Nanobody replacements at a helical surface of Stentor dynein light chain

The nanobody covers a helical surface of dynein light chain from Stentor coeruleus, where acidic and basic side chains surround a small hydrophobic patch. All structures and outcomes here are computed, and none rests on an experiment.

Target sequence: MQSLEKTKEELKDILDSLVGRMTNSRQQWTEDEISQLSVEVPQKVVEELYSSNKNFKFCAVCTITKKTQSSLHINSACMWNAERDGFISTQAENALFFCIVNVFAVGI

Starting nanobody: EVQLVESGGGVVQPGGSLRLSCVASRIDVKDNWMAWYRQTPGNQRDWLATILLSAFPLYADSVKGRFTVSRDNAKNTVYLQMNSLRPEDTALYYCRDENNDYWGQGTLVTVSS

A model of the two together, with the target as the first chain:
Amino acid sequence: MQSLEKTKEELKDILDSLVGRMTNSRQQWTEDEISQLSVEVPQKVVEELYSSNKNFKFCAVCTITKKTQSSLHINSACMWNAERDGFISTQAENALFFCIVNVFAVGI
Amino acid sequence: EVQLVESGGGVVQPGGSLRLSCVASRIDVKDNWMAWYRQTPGNQRDWLATILLSAFPLYADSVKGRFTVSRDNAKNTVYLQMNSLRPEDTALYYCRDENNDYWGQGTLVTVSS
Repeated sequence: MQSLEKTKEELKDILDSLVGRMTNSRQQWTEDEISQLSVEVPQKVVEELYSSNKNFKFCAVCTITKKTQSSLHINSACMWNAERDGFISTQAENALFFCIVNVFAVGI
Repeated sequence: EVQLVESGGGVVQPGGSLRLSCVASRIDVKDNWMAWYRQTPGNQRDWLATILLSAFPLYADSVKGRFTVSRDNAKNTVYLQMNSLRPEDTALYYCRDENNDYWGQGTLVTVSS
């Protein structure tokens, strides 16, 4: 069995590519389309991650924020088994907004 | 200096199959997100599939189940197996290195009776 660190690298590869492509799938965005993206991204993320690795339960949180002068702080804490459970994240952007996806992978 | 060369396009009947190839030079396909796109006249290029570093495939909903992306690292080649072809699959098919934004010249696929 491969290590948790190697597994996280493979899951991050999927996460980065998928979120990057979805965040840049349009050149122009309405508010309704941005809202729909925030629903579709975490759904597609957990679907593809699970397809690649059946040994985890996945939870994904998608945060979309427009590029403004405001700061944004996102933090999490997990009381779990650090040898079997892990966290990965990605941040993608386009001209209008950031799309941040945090994924918690809990070993089964 | 990077070159991506597609081949395998042609004319095929509905329901038929084709296998496209993309041979890369000056990059390694195993180290880049390699993708297939297609384009019809007057439209922007549509993403179809991407093969990731681990060889995990991602697909557009429109082709999932009919198309398969794969690669051969030793030949530095990416493939698109297209099955159950329909007239709406008629297009110019492009290989792309998504990390570096290099495109091939395309190979034409025509699906007609």

Numbering runs sequentially along each chain and follows no antibody scheme. At the start, binder W33 in CDR1 hydrogen-bonds to target D13 and rests on D16 and S17. CDR2 lies across target D13, I14, E48, S51 and S52. In the binder framework, W47 contacts target R21, while D61 and K64 form salt bridges with target K44 and E48, respectively. Every replacement is in the binder, and each mutant is compared with its parent, the best design up to that point.

(1) The mutant with L58D and Y59F, both in CDR2, scores far below the parent. No reliable pose is obtained. Binder L58 lies against target E48 in the parent, whereas Y59 only grazes target K44. Aspartate would put a negative charge beside E48, a plausible liability, but the two replacements are not separated.

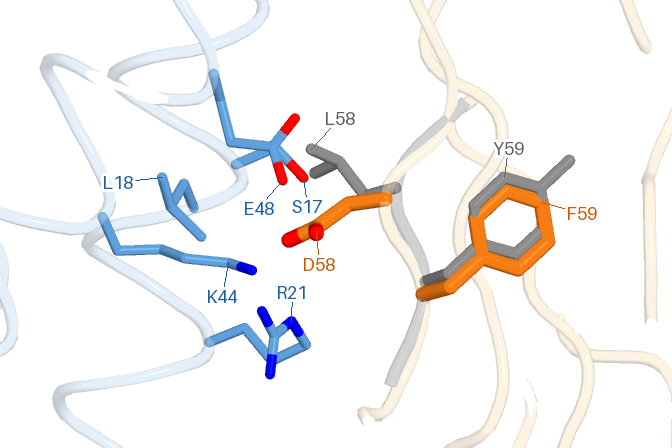
L58D and Y59F overlaid on the parent's pose near target R21, K44 and E48, with old side chains in gray, new ones in orange and target residues in blue. Dashes in these pictures mark polar contacts in a single prediction; the text follows the consensus of the predictions, so the two can differ.

(2) W33Y, in CDR1, is predicted to be severely damaging. The model cannot place this mutant with confidence. Tyrosine can still donate a hydrogen bond, but its smaller ring probably cannot match the way tryptophan both bonds to target D13 and covers D16 and S17.

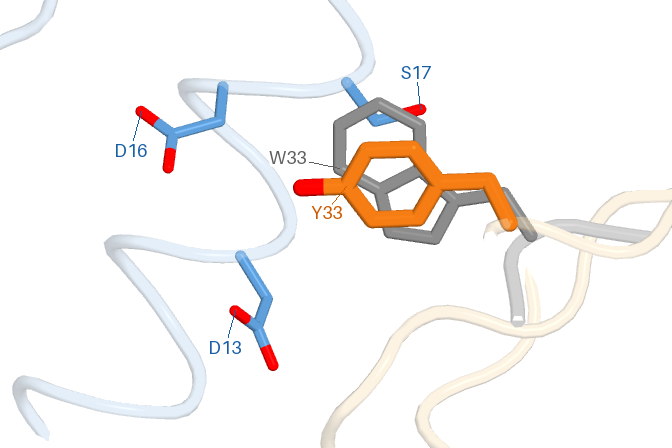
W33Y with target D13, D16 and S17.

(3) With Y59D, in CDR2, predicted affinity is much lower. The binding mode becomes uncertain. The parent tyrosine's marginal contact with target K44 does not explain so large an effect; it may instead help support the nanobody's own structure.

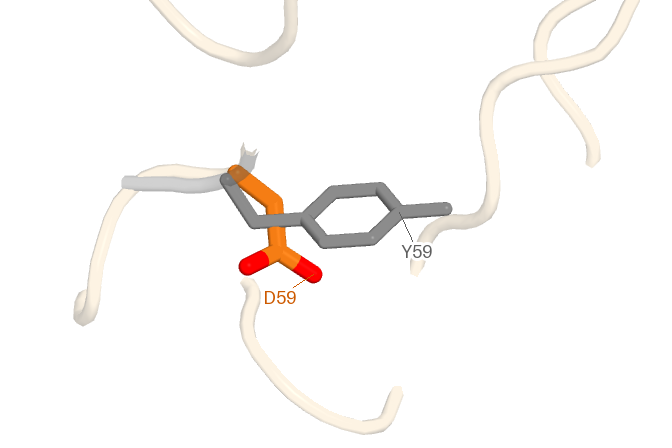
Y59D overlaid on the parent's pose, with no target residue near enough to be drawn.

(4) F56H, in CDR2, is far superior by the score and is carried forward. Phenylalanine touches target I14, S51 and S52. Histidine keeps I14 and S52, gives up S51 and adds a hydrogen bond to target E48, while binder K64 loses its salt bridge to that glutamate. A ring with polar nitrogens appears well suited to a site between a hydrophobic residue and a carboxylate.

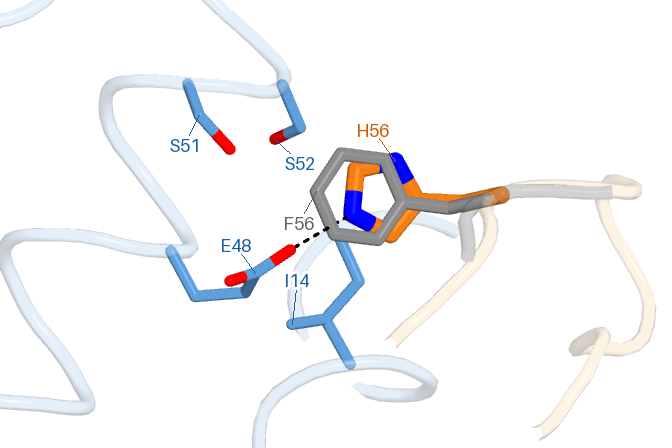
F56H with target I14, E48, S51 and S52.

(5) Combining W33D, L53R, H56F and E98Q gives a mutant that scores far below the parent. It has no dependable pose. The replacements span all three CDRs, exchanging the tryptophan for an acid beside target D13, undoing the histidine that bonds to target E48, and neutralizing binder E98, which pairs with target R21 in the parent. Arginine also adds length and charge near D13. No single cause can be assigned.

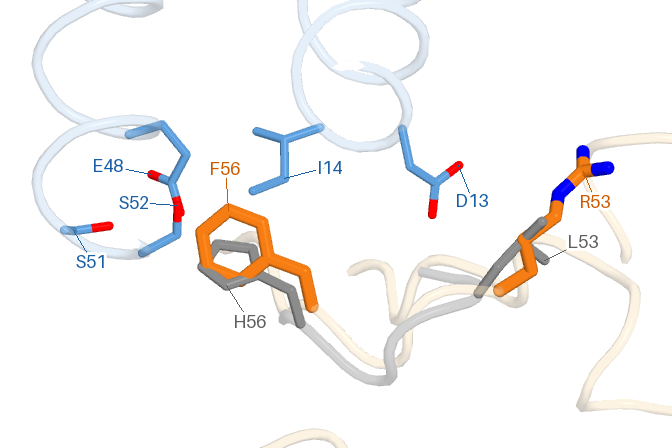
H56F and L53R overlaid on the parent's pose with target D13, I14, E48, S51 and S52.

(6) L52F, L53H and P57Y in CDR2, together with E98K in CDR3, are predicted to be highly damaging. The complex is not confidently modelled. Phenylalanine adds bulk where binder L52 already meets target D13, I14 and S17, and lysine puts a positive charge where E98 pairs with target R21. Crowding and repulsion are both possible, although the other replacements may contribute.

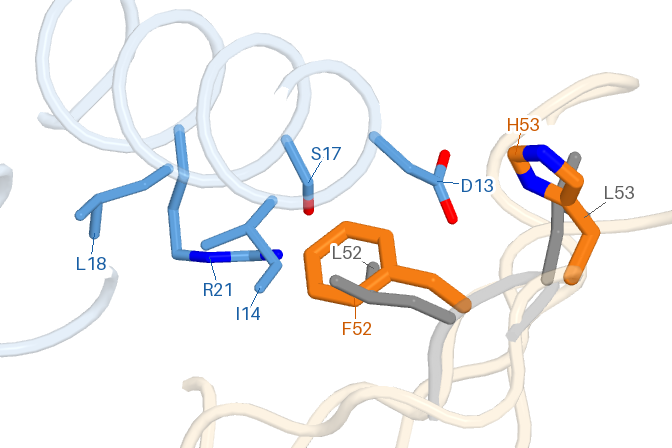
L52F and L53H overlaid on the parent's pose with target D13, I14, S17, L18 and R21.

(7) L58I, in CDR2, is inferior by the score. Both isomers pack against target E48, so the contacts do not account for the difference.

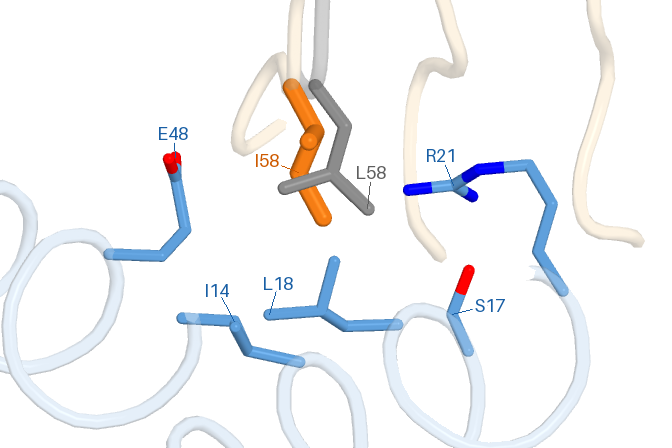
L58I with target I14, S17, L18, R21 and E48.

(8) With L53I and S54H, both in CDR2, predicted affinity is higher, and this mutant becomes the parent. Position 53 keeps its backbone hydrogen bond to target D13 but no longer packs against it. Binder S54 contacts only target E10 in the parent, whereas H54 reaches E9 and E10 and bonds to D13 through both backbone and side chain. A hydrogen-bond donor suits this acidic stretch, making histidine the likelier contributor, though neither replacement is tested alone.

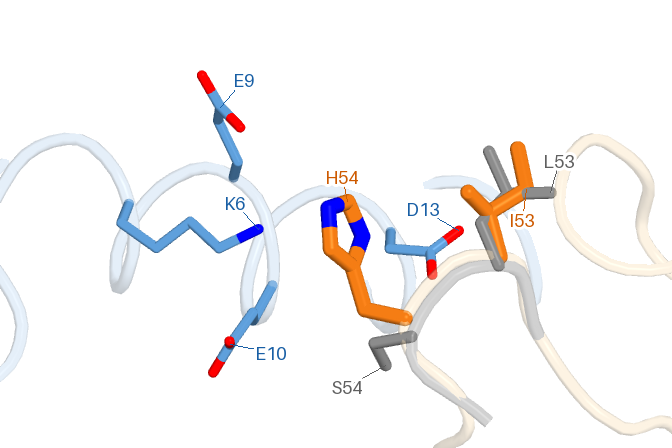
S54H and L53I with target K6, E9, E10 and D13.

(9) L58I, made on the new parent, scores below it. Contact with target E48 persists, and binder H54 gains packing against target D13. Again the contacts leave the decline unexplained.

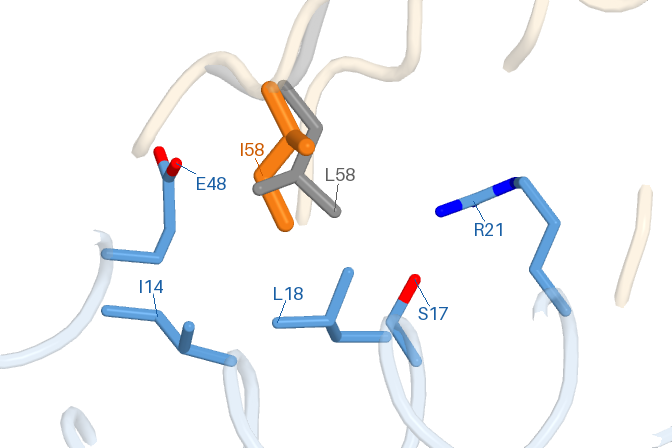
L58I with target I14, S17, L18, R21 and E48.

(10) The CDR2 set L52V, A55G, P57I and L58I is predicted to be advantageous, and all four are retained. Valine keeps target D13 and I14 but withdraws from S17, and binder H54 trades contact with target E9 for I14. Position 55 still has no persistent contact, position 57 still only brushes target E48, and position 58 still rests on it. A smaller residue at 52 and a more flexible backbone may let the loop settle differently. L58I is unfavorable alone, so its inclusion is no evidence that it helps.

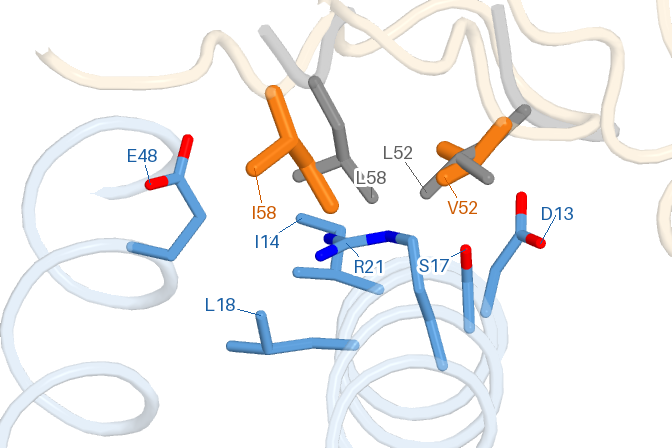
L52V and L58I with target D13, I14, S17, L18, R21 and E48.

(11) T50E, in CDR2, is far inferior by the score. Threonine makes only glancing contact with target S17 and R21, whereas glutamate hydrogen-bonds to S17 and both packs against and forms a salt bridge with R21. Meanwhile binder H56 loses its packing on target E48. The new interactions may not repay the cost of burying a charge or disturbing the loop.

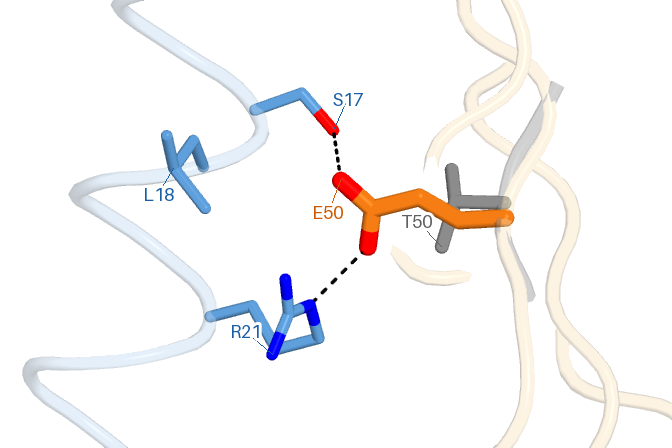
T50E with target S17, L18 and R21.

(12) For the mutant carrying W33Y, T50D, H54Y and I57K, predicted affinity is much lower. No trustworthy arrangement emerges. Both binder side chains that hydrogen-bond to target D13 are replaced, and charges enter two CDR2 positions that have little target contact. W33Y is damaging alone in mutant 2, but its share here is unknown.

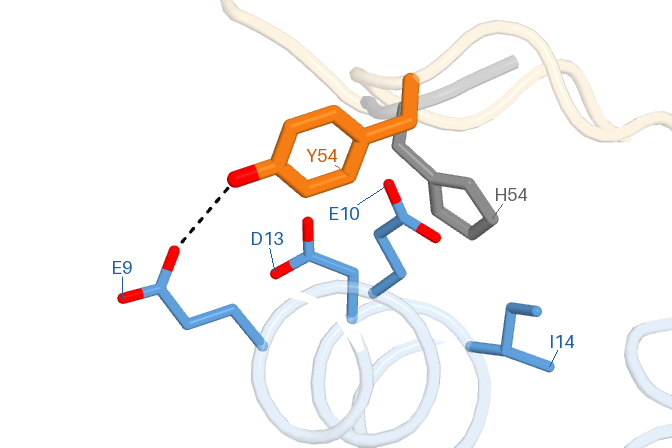
H54Y with target E9, E10, D13 and I14.

(13) I53A, H54K, H56T and I58N, all in CDR2, together score far below the parent. The placement of the nanobody is unresolved. Both histidine rings are removed from their sites at target D13 and E48, along with hydrophobic bulk at 53 and 58. Lysine complements the acidic helix in charge, but that evidently does not rescue this combination.

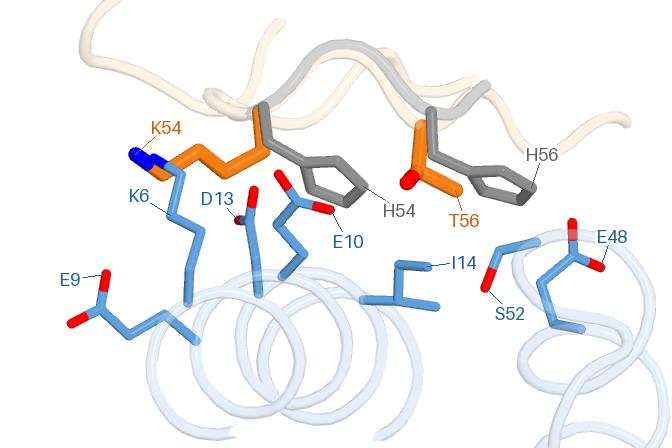
H54K and H56T overlaid on the parent's pose with target K6, E9, E10, D13, I14, E48 and S52.

(14) V52L, in CDR2, is predicted to be strongly damaging. Leucine regains target S17 while keeping D13 and I14, and binder W33 gains packing on D13, but binder H54 loses its backbone hydrogen bond to D13. This reversal isolates one replacement from mutant 10 and shows that valine matters in the present loop, perhaps because its shorter side chain lets the backbone approach D13.

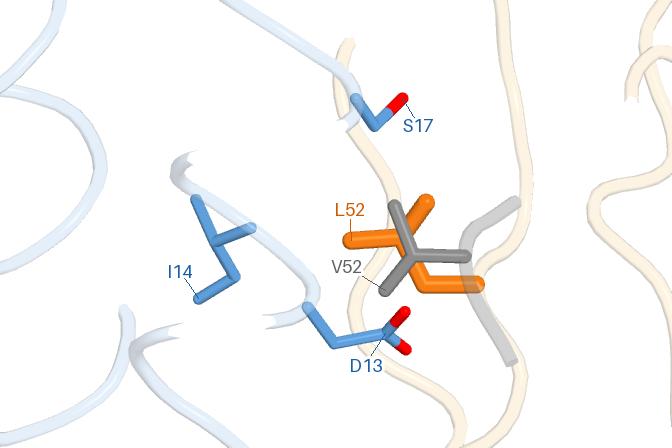
V52L with target D13, I14 and S17.

(15) The CDR2 combination T50Q, I53L, H54Y and I58R is far inferior by the score. Its pose cannot be assigned reliably. Tyrosine removes the imidazole that bonds to target D13, while longer side chains enter near target R21 and E48. Arginine could in principle pair with E48, but individual effects cannot be distinguished.

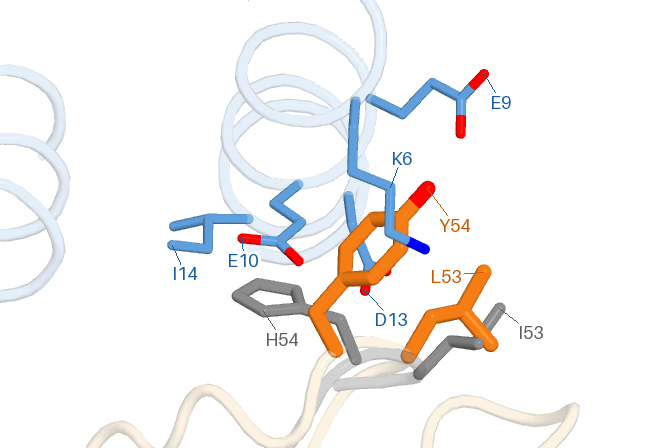
H54Y and I53L overlaid on the parent's pose with target K6, E9, E10, D13 and I14.

(16) W33Y, made alone on the current parent, scores far below it. This time a pose is obtained, in which tyrosine hydrogen-bonds to both the side chain and backbone of target D13 and touches S17. Contact with target D16 is lost, as is the packing of binder H56 on target E48. As in mutant 2, the broader indole seems to provide something that hydrogen bonding alone cannot.

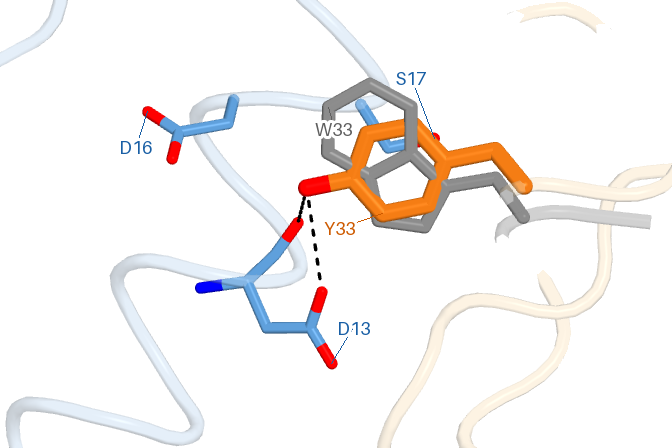
W33Y with target D13, D16 and S17.

The best design overall is mutant 10, which scores far above the start and has a confidently predicted interface. It carries L52V, L53I, S54H, A55G, F56H, P57I and L58I, all in CDR2.

Final nanobody: EVQLVESGGGVVQPGGSLRLSCVASRIDVKDNWMAWYRQTPGNQRDWLATIVIHGHIIYADSVKGRFTVSRDNAKNTVYLQMNSLRPEDTALYYCRDENNDYWGQGTLVTVSS

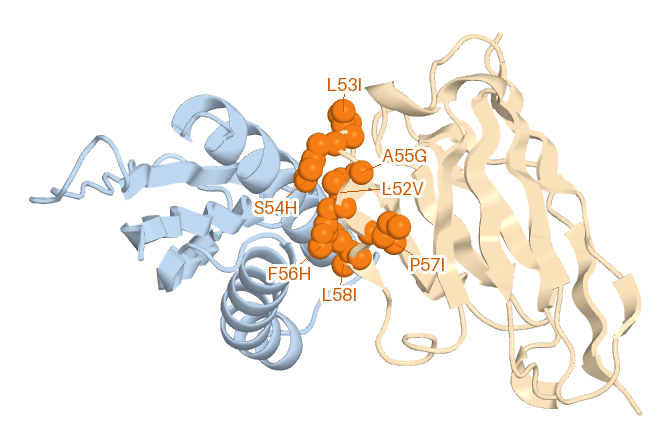
The final complex, with the target in pale blue, the binder in pale orange and side chains that differ from the start as orange spheres.

The predictions favor a binder centered on target D13, with hydrogen bonds from W33, the backbone at 53, and the backbone and side chain of H54. Position 33 calls for tryptophan, which also covers target D16 and S17. Position 56 favors histidine, which touches target I14 while bonding to E48, and position 52 favors compact valine in the final loop. Binder I58 against target E48, W47 against R21 and D61 paired with K44 complete the modelled interface, although the last two are never varied.

The predictions disfavor tyrosine at 33, glutamate at 50, aspartate at 59 and a return to leucine at 52. Charged residues at 58 and loss of H54 or E98 also accompany poor outcomes, but only in combinations. On this surface, added contacts appear to be of little value when they disturb the hold of CDR2 on target D13 or E48.